The target is a Lactobacillaceae protein containing an IS116/IS110/IS902 transposase C-terminal domain. Its binding site is a largely helical surface, and the binder is a 126-residue nanobody. All structures and outcomes here were computed rather than measured, so experiments might show something different.

Target sequence: MESYNKEIAYIQSKLIKTAVGLDDFKVISSIPGAGQLNSALLLGFTGDIARFDNYKQLNAFLGLDLNRYQSGKYIKGDTINRRGSSQGRAVETDMIRSMLRNQGKIQNHLIDYYYKLKKPPFNKHDKVALIACANHLNRTIINLVHTHQLYNYSKAIH

Starting nanobody: EVQLLESGGGEVQPGGSLRLSCAASGFDFDVRDMSWYRQAPGKQREWVSTIRIAGNTYYAESVKGRFTISRDNAKNTLYLQMSSLRAEDTAVYYCAAANVYNSDSGYYQESDMNYWGQGTLVTVKP

Backbone model:
Amino acid sequence: MESYNKEIAYIQSKLIKTAVGLDDFKVISSIPGAGQLNSALLLGFTGDIARFDNYKQLNAFLGLDLNRYQSGKYIKGDTINRRGSSQGRAVETDMIRSMLRNQGKIQNHLIDYYYKLKKPPFNKHDKVALIACANHLNRTIINLVHTHQLYNYSKAIH
Amino acid sequence: EVQLLESGGGEVQPGGSLRLSCAASGFDFDVRDMSWYRQAPGKQREWVSTIRIAGNTYYAESVKGRFTISRDNAKNTLYLQMSSLRAEDTAVYYCAAANVYNSDSGYYQESDMNYWGQGTLVTVKP
Repeated sequence: MESYNKEIAYIQSKLIKTAVGLDDFKVISSIPGAGQLNSALLLGFTGDIARFDNYKQLNAFLGLDLNRYQSGKYIKGDTINRRGSSQGRAVETDMIRSMLRNQGKIQNHLIDYYYKLKKPPFNKHDKVALIACANHLNRTIINLVHTHQLYNYSKAIH
Repeated sequence: EVQLLESGGGEVQPGGSLRLSCAASGFDFDVRDMSWYRQAPGKQREWVSTIRIAGNTYYAESVKGRFTISRDNAKNTLYLQMSSLRAEDTAVYYCAAANVYNSDSGYYQESDMNYWGQGTLVTVKP
């Protein structure tokens, strides 16, 4: 177990070291609680975020389009893209959980949004609230990447 | 052997400035978030500032606008530029290197720090 964990740590360190040179990594990882490893993993699955014209395209790529899921329609794509989309979606869900786990020490508008959805009058089930936050995260990511800005809480809530 | 060696502490008048350094060795500095903590006499150690590997910086509210954290990966050195110092800034200042595995931990959690320096004393005279 110890030797196994050290091998995982080495791989994770190498991934982060590769990602640190990318502008998108700096932007995404600037969101409190996103995490440097998860930011590197997300970019590994999405590629260059600048290629998406808007957040709806990124949501569709990751399978976070709630209307499509609710309608029962499926998204056709090659197997690699489908597999990458599922893994990228899982990474973003994990980012939201990490933000919530650290809410006593960090502040961001996604934590605010999660609790808005959990409270009256919305009372959303946990899974629904998490997916909605991931969708909103993509809106944040696209905006920050396109404007070349680091995350700023005051701007995010206005 | 892992080492974090702080320096640059000393006595300063209120409103004065100091620059702390932390020389790192024995680990891969480039892939670790780095933090400064401080401990005033009789108090719990508290988080001061963090710099992420991509250069993003974060500060405790009590030091925002007065302290600037930076790093030089070529020299494996972490810095803290302190200005407009106040009596309440008197403390032992510690350099800390974050756990690589714990990528989702808050910038503020002591339990996420693998390595600690021995500290450098900053005294702001009344």

Residues are numbered sequentially along each chain, without an antibody scheme. In the starting design, the first running best, binder loop CDR1 met target Lys17 and Gln36. CDR2 lay against target Val20, Phe25, Ser29 and Gln36, while CDR3 reached target Ala9, Ser13 and the stretch from Arg101 to Ile106. Every replacement below was in the binder.

In the first trial, Ile53Gln + Tyr108Asp was predicted to come out behind the running best. Binder Ile53 had rested against target Val20, Phe25 and Gln36, and binder Tyr108 against target Lys105 and Ile106, with a hydrogen bond to the lysine's backbone. The variant could not be placed reliably, but both replacements plausibly gave up nonpolar contact.

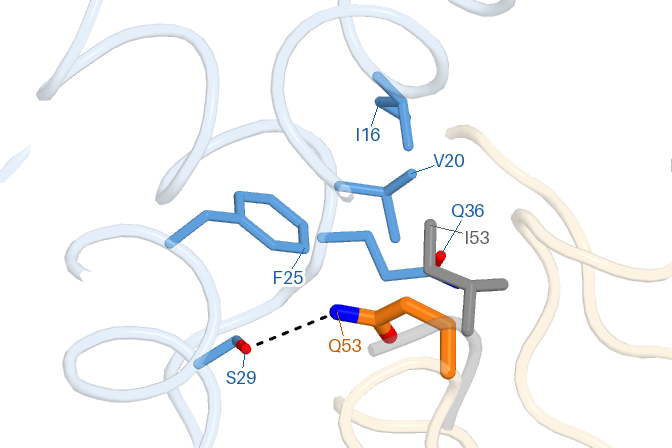
Ile53Gln near target Val20, Phe25 and Gln36, with the old side chain gray, the new one orange and target residues blue. The close-ups each come from a single predicted structure, whose polar contacts are dashed; the text goes by what most predictions agree on, which may be fewer bonds.

Versus the running best, Arg52Ser + Ser103Tyr was expected to bind worse. Binder Arg52 had hydrogen-bonded to the backbone of target Ser29, while binder Ser103 only grazed target Gly35 through Asn38. No dependable pose emerged, leaving a lost bond and crowding by tyrosine as possible causes.

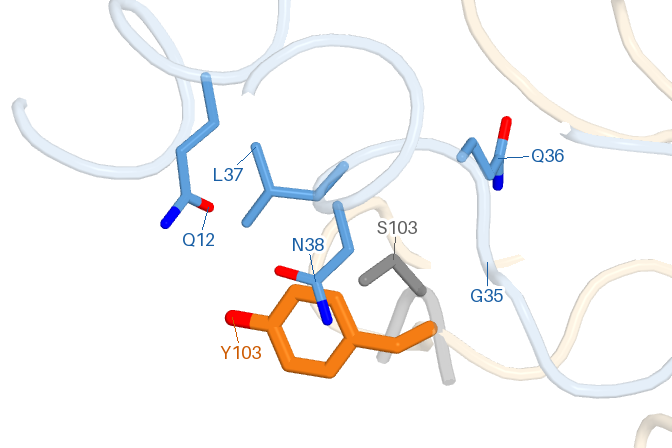
Ser103Tyr beside target Gly35, Gln36, Leu37 and Asn38.

Next, Arg52Ala + Ala54Tyr lowered predicted binding. Alanine cannot supply arginine's side-chain bond to target Ser29, and tyrosine needs far more room than binder Ala54 had occupied against target Lys26. With the variant's placement uncertain, either could have been responsible.

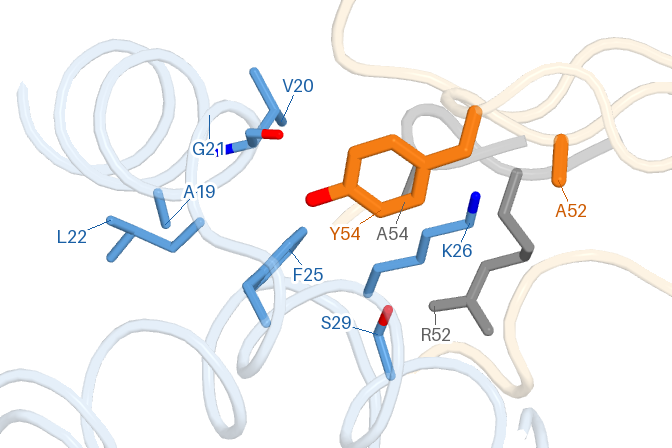
Arg52Ala + Ala54Tyr near target Phe25, Lys26 and Ser29.

For Ile53Leu + Ser105His, the computed outcome was a binder on par with the running best. Leucine kept isoleucine's contacts with target Val20, Phe25 and Gln36. Histidine hydrogen-bonded to target Ser98 and Asn102, where serine had only brushed the latter, but binder Val100 lost contact with target Ser13. Gains and losses may have cancelled, and the starting design stayed.

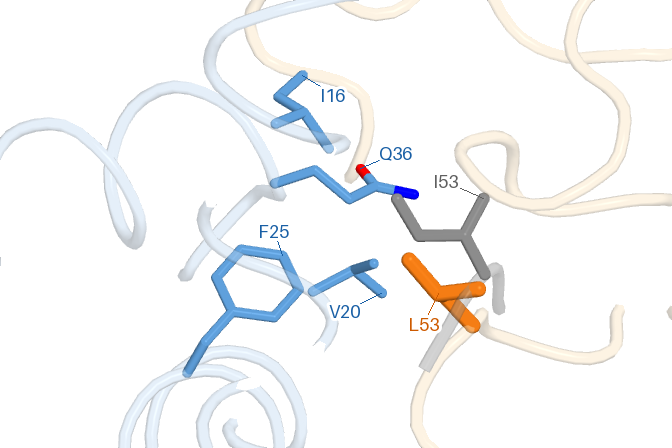
Ile53Leu among target Ile16, Val20, Phe25 and Gln36.

Ile53Thr + Asp104Asn impaired modelled binding. Threonine offers less nonpolar surface to target Val20 and Phe25, and asparagine lacks the charge behind binder Asp104's salt bridge with target Arg101. These remained chemical inferences, since the variant had no trustworthy pose.

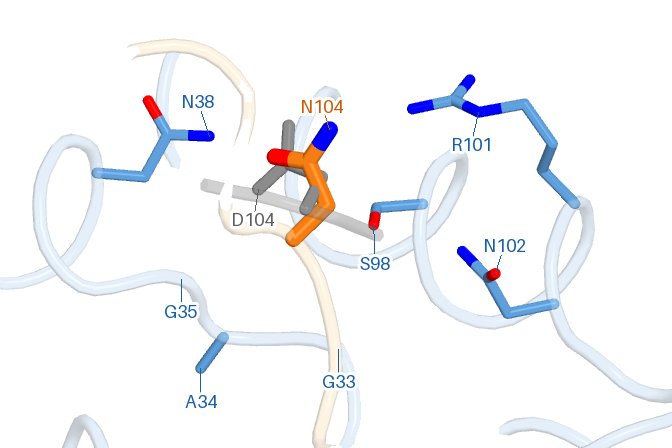
Asp104Asn near target Ser98, Arg101 and Asn102.

Taken together, Arg52Trp + Gly106Ala was predicted to bind the target far more strongly, and became the running best. Binder Trp52 lay against target Gly35 and Gln36 instead of bonding to Ser29 as arginine had. Glycine leaves the backbone exposed, which may suit a broad, flat ring. Binder Ala106, like the glycine before it, made only glancing contact, though the pair's effects were not separated.

The nanobody also shifted. Its Ala54 gained a backbone hydrogen bond with target Gln36, its Asn56 bonded to target Ser29, and its Val31 moved from target Lys17 to Ser13. Binder Asp28 lost its salt bridge to target Lys17, and binder Ile53 left target Phe25.

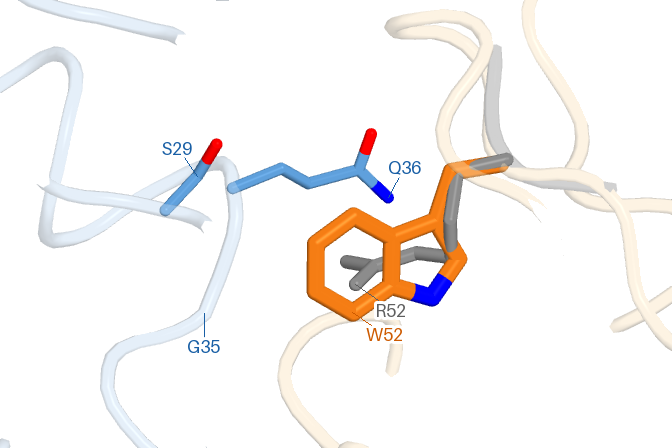
Arg52Trp with target Ser29, Gly35 and Gln36, the old binder laid onto the new pose.

On this background, Trp52Tyr + Asn56Ser was expected to fall far behind the running best. The variant could not be positioned with confidence. Tyrosine's smaller ring may have covered target Gly35 and Gln36 less well, and serine may have been too short to keep asparagine's bond to target Ser29.

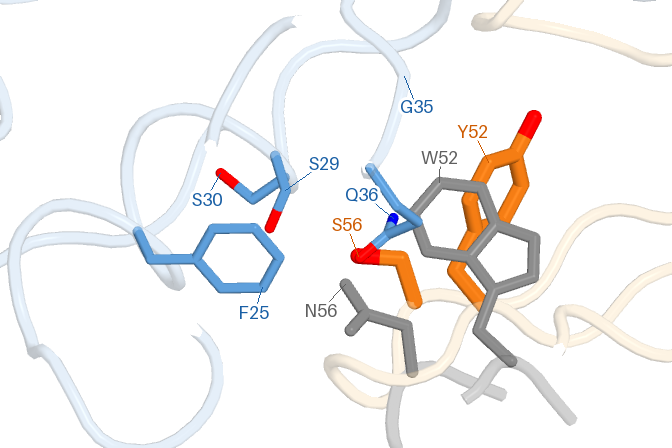
Trp52Tyr + Asn56Ser near target Ser29, Gly35 and Gln36.

Compared with the running best, Asp33Leu + Ile53Thr bound far worse in the prediction. Binder Asp33 had hydrogen-bonded to target Gln36, which leucine's side chain cannot do. Binder Ile53 had by now settled against target Ile16 and Lys17, with a backbone bond to Gln36. No reliable pose showed which replacement mattered more.

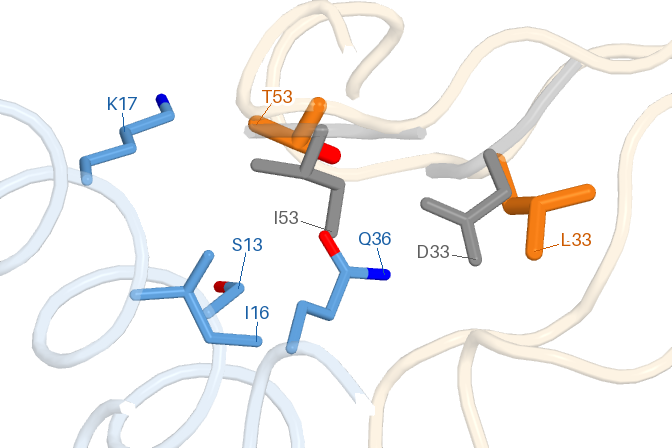
Asp33Leu + Ile53Thr with target Ile16, Lys17 and Gln36, the variant laid onto the earlier pose.

In the following trial, Val31Ile + Gln109Glu raised predicted binding, and both replacements were carried forward. Binder Ile31 kept valine's contacts with target Tyr10 and Ser13 using a slightly larger side chain. Where glutamine had been only skimming target Lys105, binder Glu109 lay against it and formed a salt bridge. Binder Asp104 also traded contacts with target Gly35 through Leu37 for a salt bridge with Arg101. Better charge pairing plausibly contributed.

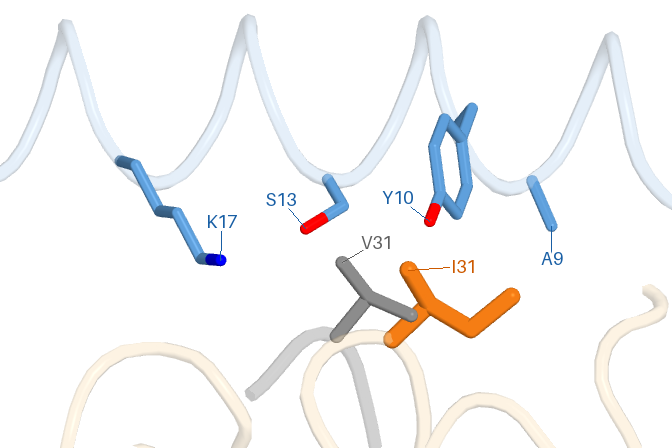
Val31Ile beside target Ala9, Tyr10, Ser13 and Lys17.

For Trp52Lys + Glu109Asp, the prediction was a far looser binder than the running best. Binder Asp109 preserved the salt bridge with target Lys105, but binder Lys52 merely grazed target Ser29, abandoning Gly35 and Gln36. The pose shifted, rearranging contacts around target Tyr10 and Lys17. Losing the tryptophan ring seemed the likelier cause.

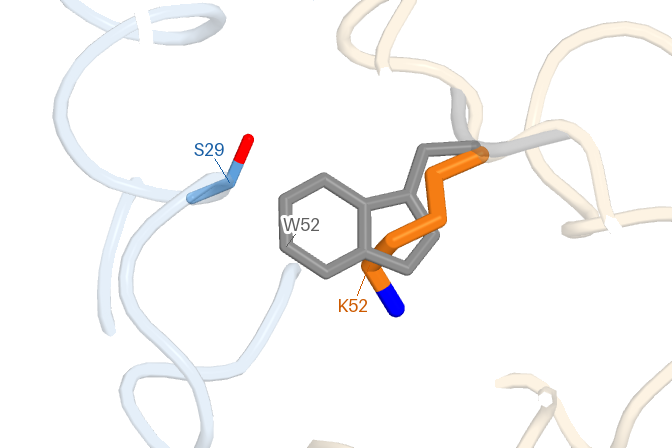
Trp52Lys with target Ser29, the old binder laid onto the new pose.

Asp33Gln + Ala106His was computed to impair binding severely. Binder Gln33 failed to keep aspartate's hydrogen bond to target Gln36. Binder Ala106 had come to rest on target Asn102, whereas histidine met target Pro32 and Ile106. The nanobody moved and lost packing on target Tyr10, Lys17 and Gln36, for which the new contacts apparently did not compensate.

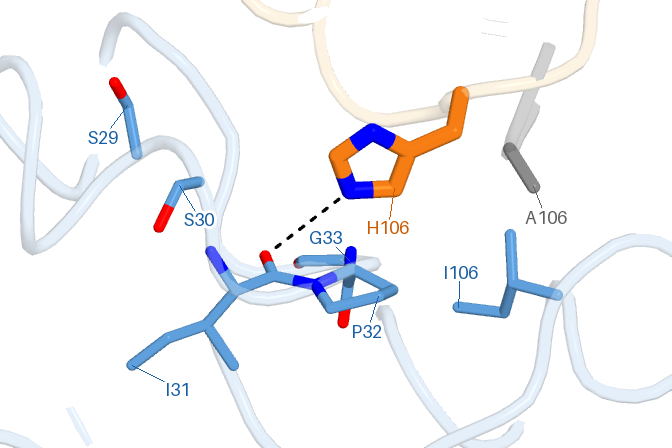
Ala106His with target Pro32 and Ile106, the old binder laid onto the new pose.

Overall, the Asp104Ser + Ser105Val variant was expected to bind about as well as the running best, which was retained. Binder Asp104 had made a salt bridge with target Arg101 and backbone hydrogen bonds with Ser98 and Asn102. Serine made only light contact, as did both residues at binder position 105. Binder Asp30 gained a backbone bond with target Lys17, so the lost interactions were perhaps offset, or worth little.

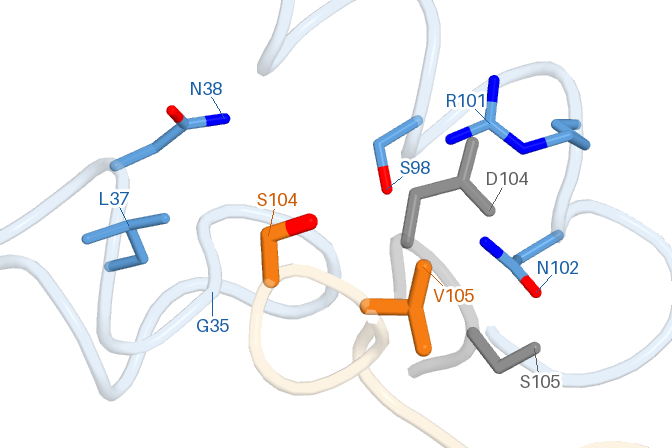
Asp104Ser + Ser105Val with target Ser98, Arg101 and Asn102, the old binder laid onto the new pose.

When Ile53Pro + Ser105Gly was tried, it came out far behind the running best in predicted binding, with no dependable pose. Binder Ile53 had touched target Lys17 and made a backbone hydrogen bond with Gln36. Proline restricts the backbone and lacks an amide hydrogen, so it may have disrupted that arrangement. Glycine may also have loosened CDR3 near target Asn102.

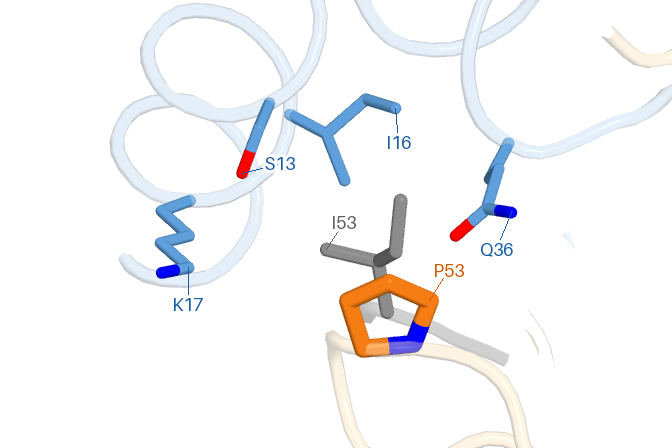
Ile53Pro with target Ile16, Lys17 and Gln36, the variant laid onto the earlier pose.

Against the running best, Asn56Gln + Tyr107Leu was modelled as binding worse. Binder Gln56 kept the hydrogen bond to target Ser29, binder Leu107 lost only tyrosine's faint contact with target Lys105, and binder Ile53 gained contact with target Ile16. The contacts did not explain this result.

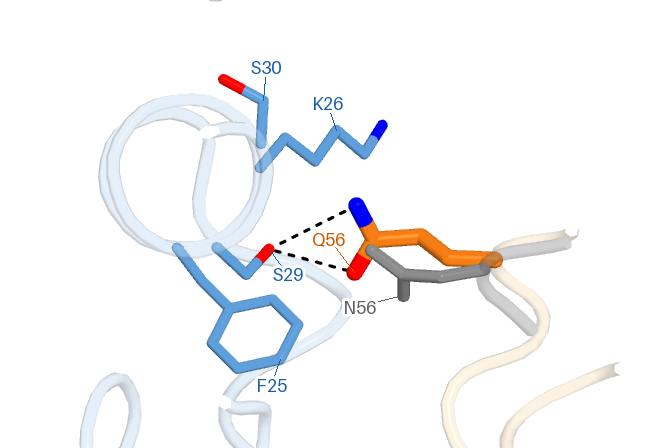
Asn56Gln near target Phe25, Lys26, Ser29 and Ser30.

Next, Asp30Leu + Asp33Gly sharply lowered expected binding. Binder Asp30 had formed a salt bridge with target Lys17, and binder Asp33 a hydrogen bond with target Gln36. The variant's placement was unresolved, but neither new residue has a side chain capable of those interactions.

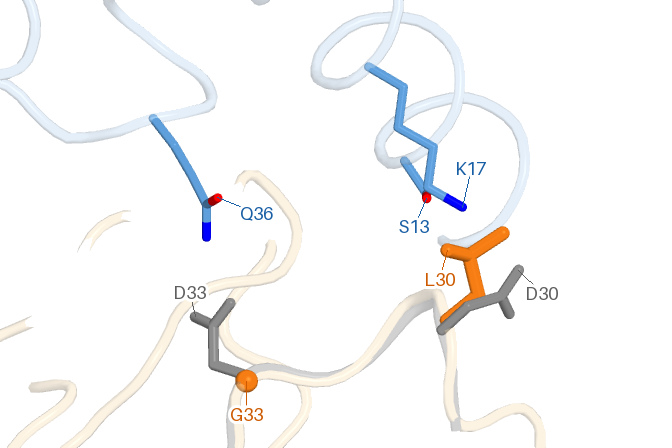
Asp30Leu + Asp33Gly with target Ser13, Lys17 and Gln36, the variant laid onto the earlier pose.

With Ile31Lys + Tyr108Ser, the computed result was a much looser binder than the running best. Binder Lys31 still touched target Tyr10 and Ser13 and added Ala9, while binder Ser108 lost a marginal contact with target Lys105. These small changes hardly explained the drop, although a positive charge may be unwelcome beside the target helix bearing Lys6 and Lys17.

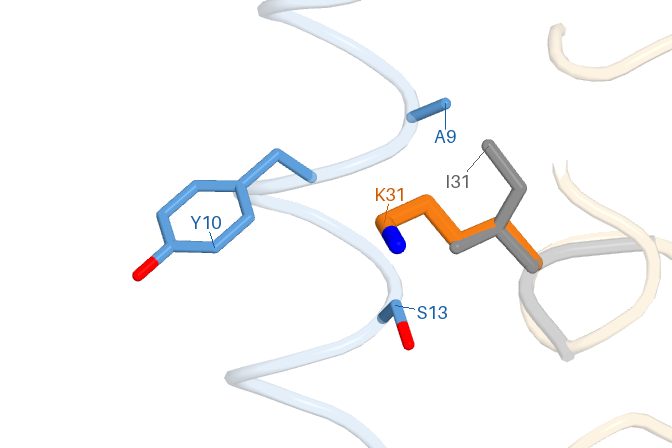
Ile31Lys beside target Ala9, Tyr10 and Ser13.

Ala54Ile + Ser105Asn was predicted to impair binding greatly, and gave no reliable pose. Binder Ala54 had fitted against target Phe25 and Gln36, with a backbone bond to the latter, so a branched side chain may have been too bulky. Binder Ser105 had scarcely reached target Asn102, making its replacement the less likely cause.

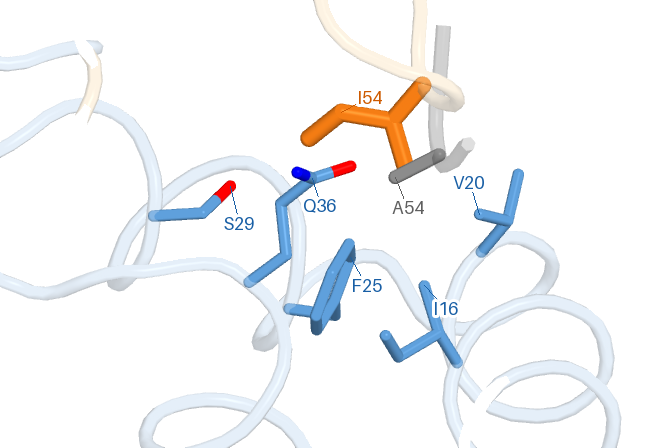
Ala54Ile among target Val20, Phe25, Ser29 and Gln36.

As a pair, Asp30Ile + Asp104Glu was expected to bind the target far more weakly. Isoleucine removed the charge that paired with target Lys17, while glutamate kept the charge facing target Arg101 on a longer side chain. Without a trustworthy pose, a lost salt bridge could not be distinguished from a poor glutamate fit.

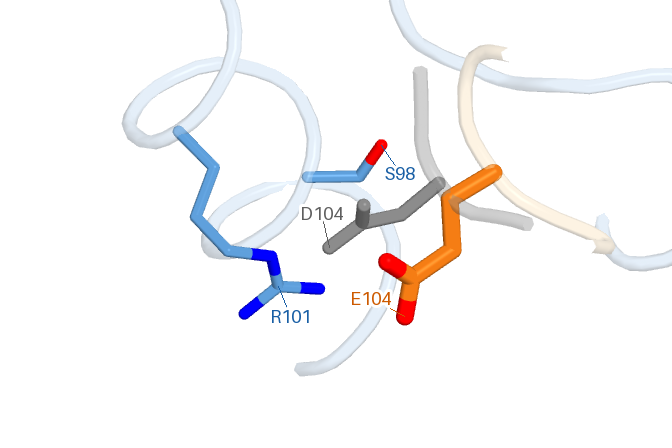
Asp104Glu with target Ser98 and Arg101, the variant laid onto the earlier pose.

The best design overall carried Val31Ile + Arg52Trp + Gly106Ala + Gln109Glu. It was predicted to bind far better than the start, with moderate confidence in its modelled interface.

Final nanobody: EVQLLESGGGEVQPGGSLRLSCAASGFDFDIRDMSWYRQAPGKQREWVSTIWIAGNTYYAESVKGRFTISRDNAKNTLYLQMSSLRAEDTAVYYCAAANVYNSDSAYYEESDMNYWGQGTLVTVKP

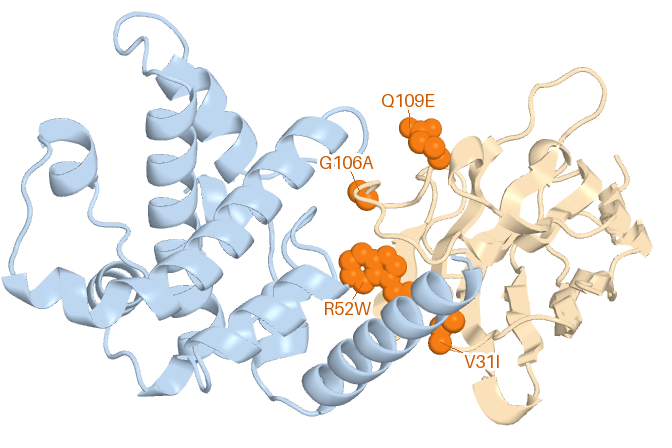
The whole final complex, with the target pale blue, the binder pale orange and side chains that differ from the start as orange spheres.

The predictions favor a binder built around target Gly35 and Gln36. In CDR2, that means tryptophan at 52, an aliphatic residue at 53 (isoleucine, with leucine tolerated in the starting pose), a small alanine at 54 beside target Phe25, and asparagine at 56 bonding to target Ser29. In CDR1, they favor binder Asp33 bonding to target Gln36 and binder Ile31 against target Tyr10 and Ser13. Around this core, acidic side chains suit the target's lysines, with binder Asp28, Asp30 and Glu109 pairing with target Lys6, Lys17 and Lys105, respectively. Binder Ala106 rests on target Asn102, while binder positions 104 and 105 tolerate some change.

Because replacements always came in pairs, these preferences are inferences. On the binder, the predictions argue against giving up the tryptophan at 52, placing a polar residue or proline at 53, adding bulk at 54 or 106, putting a positive charge at 31, or removing the acids at 30 and 33.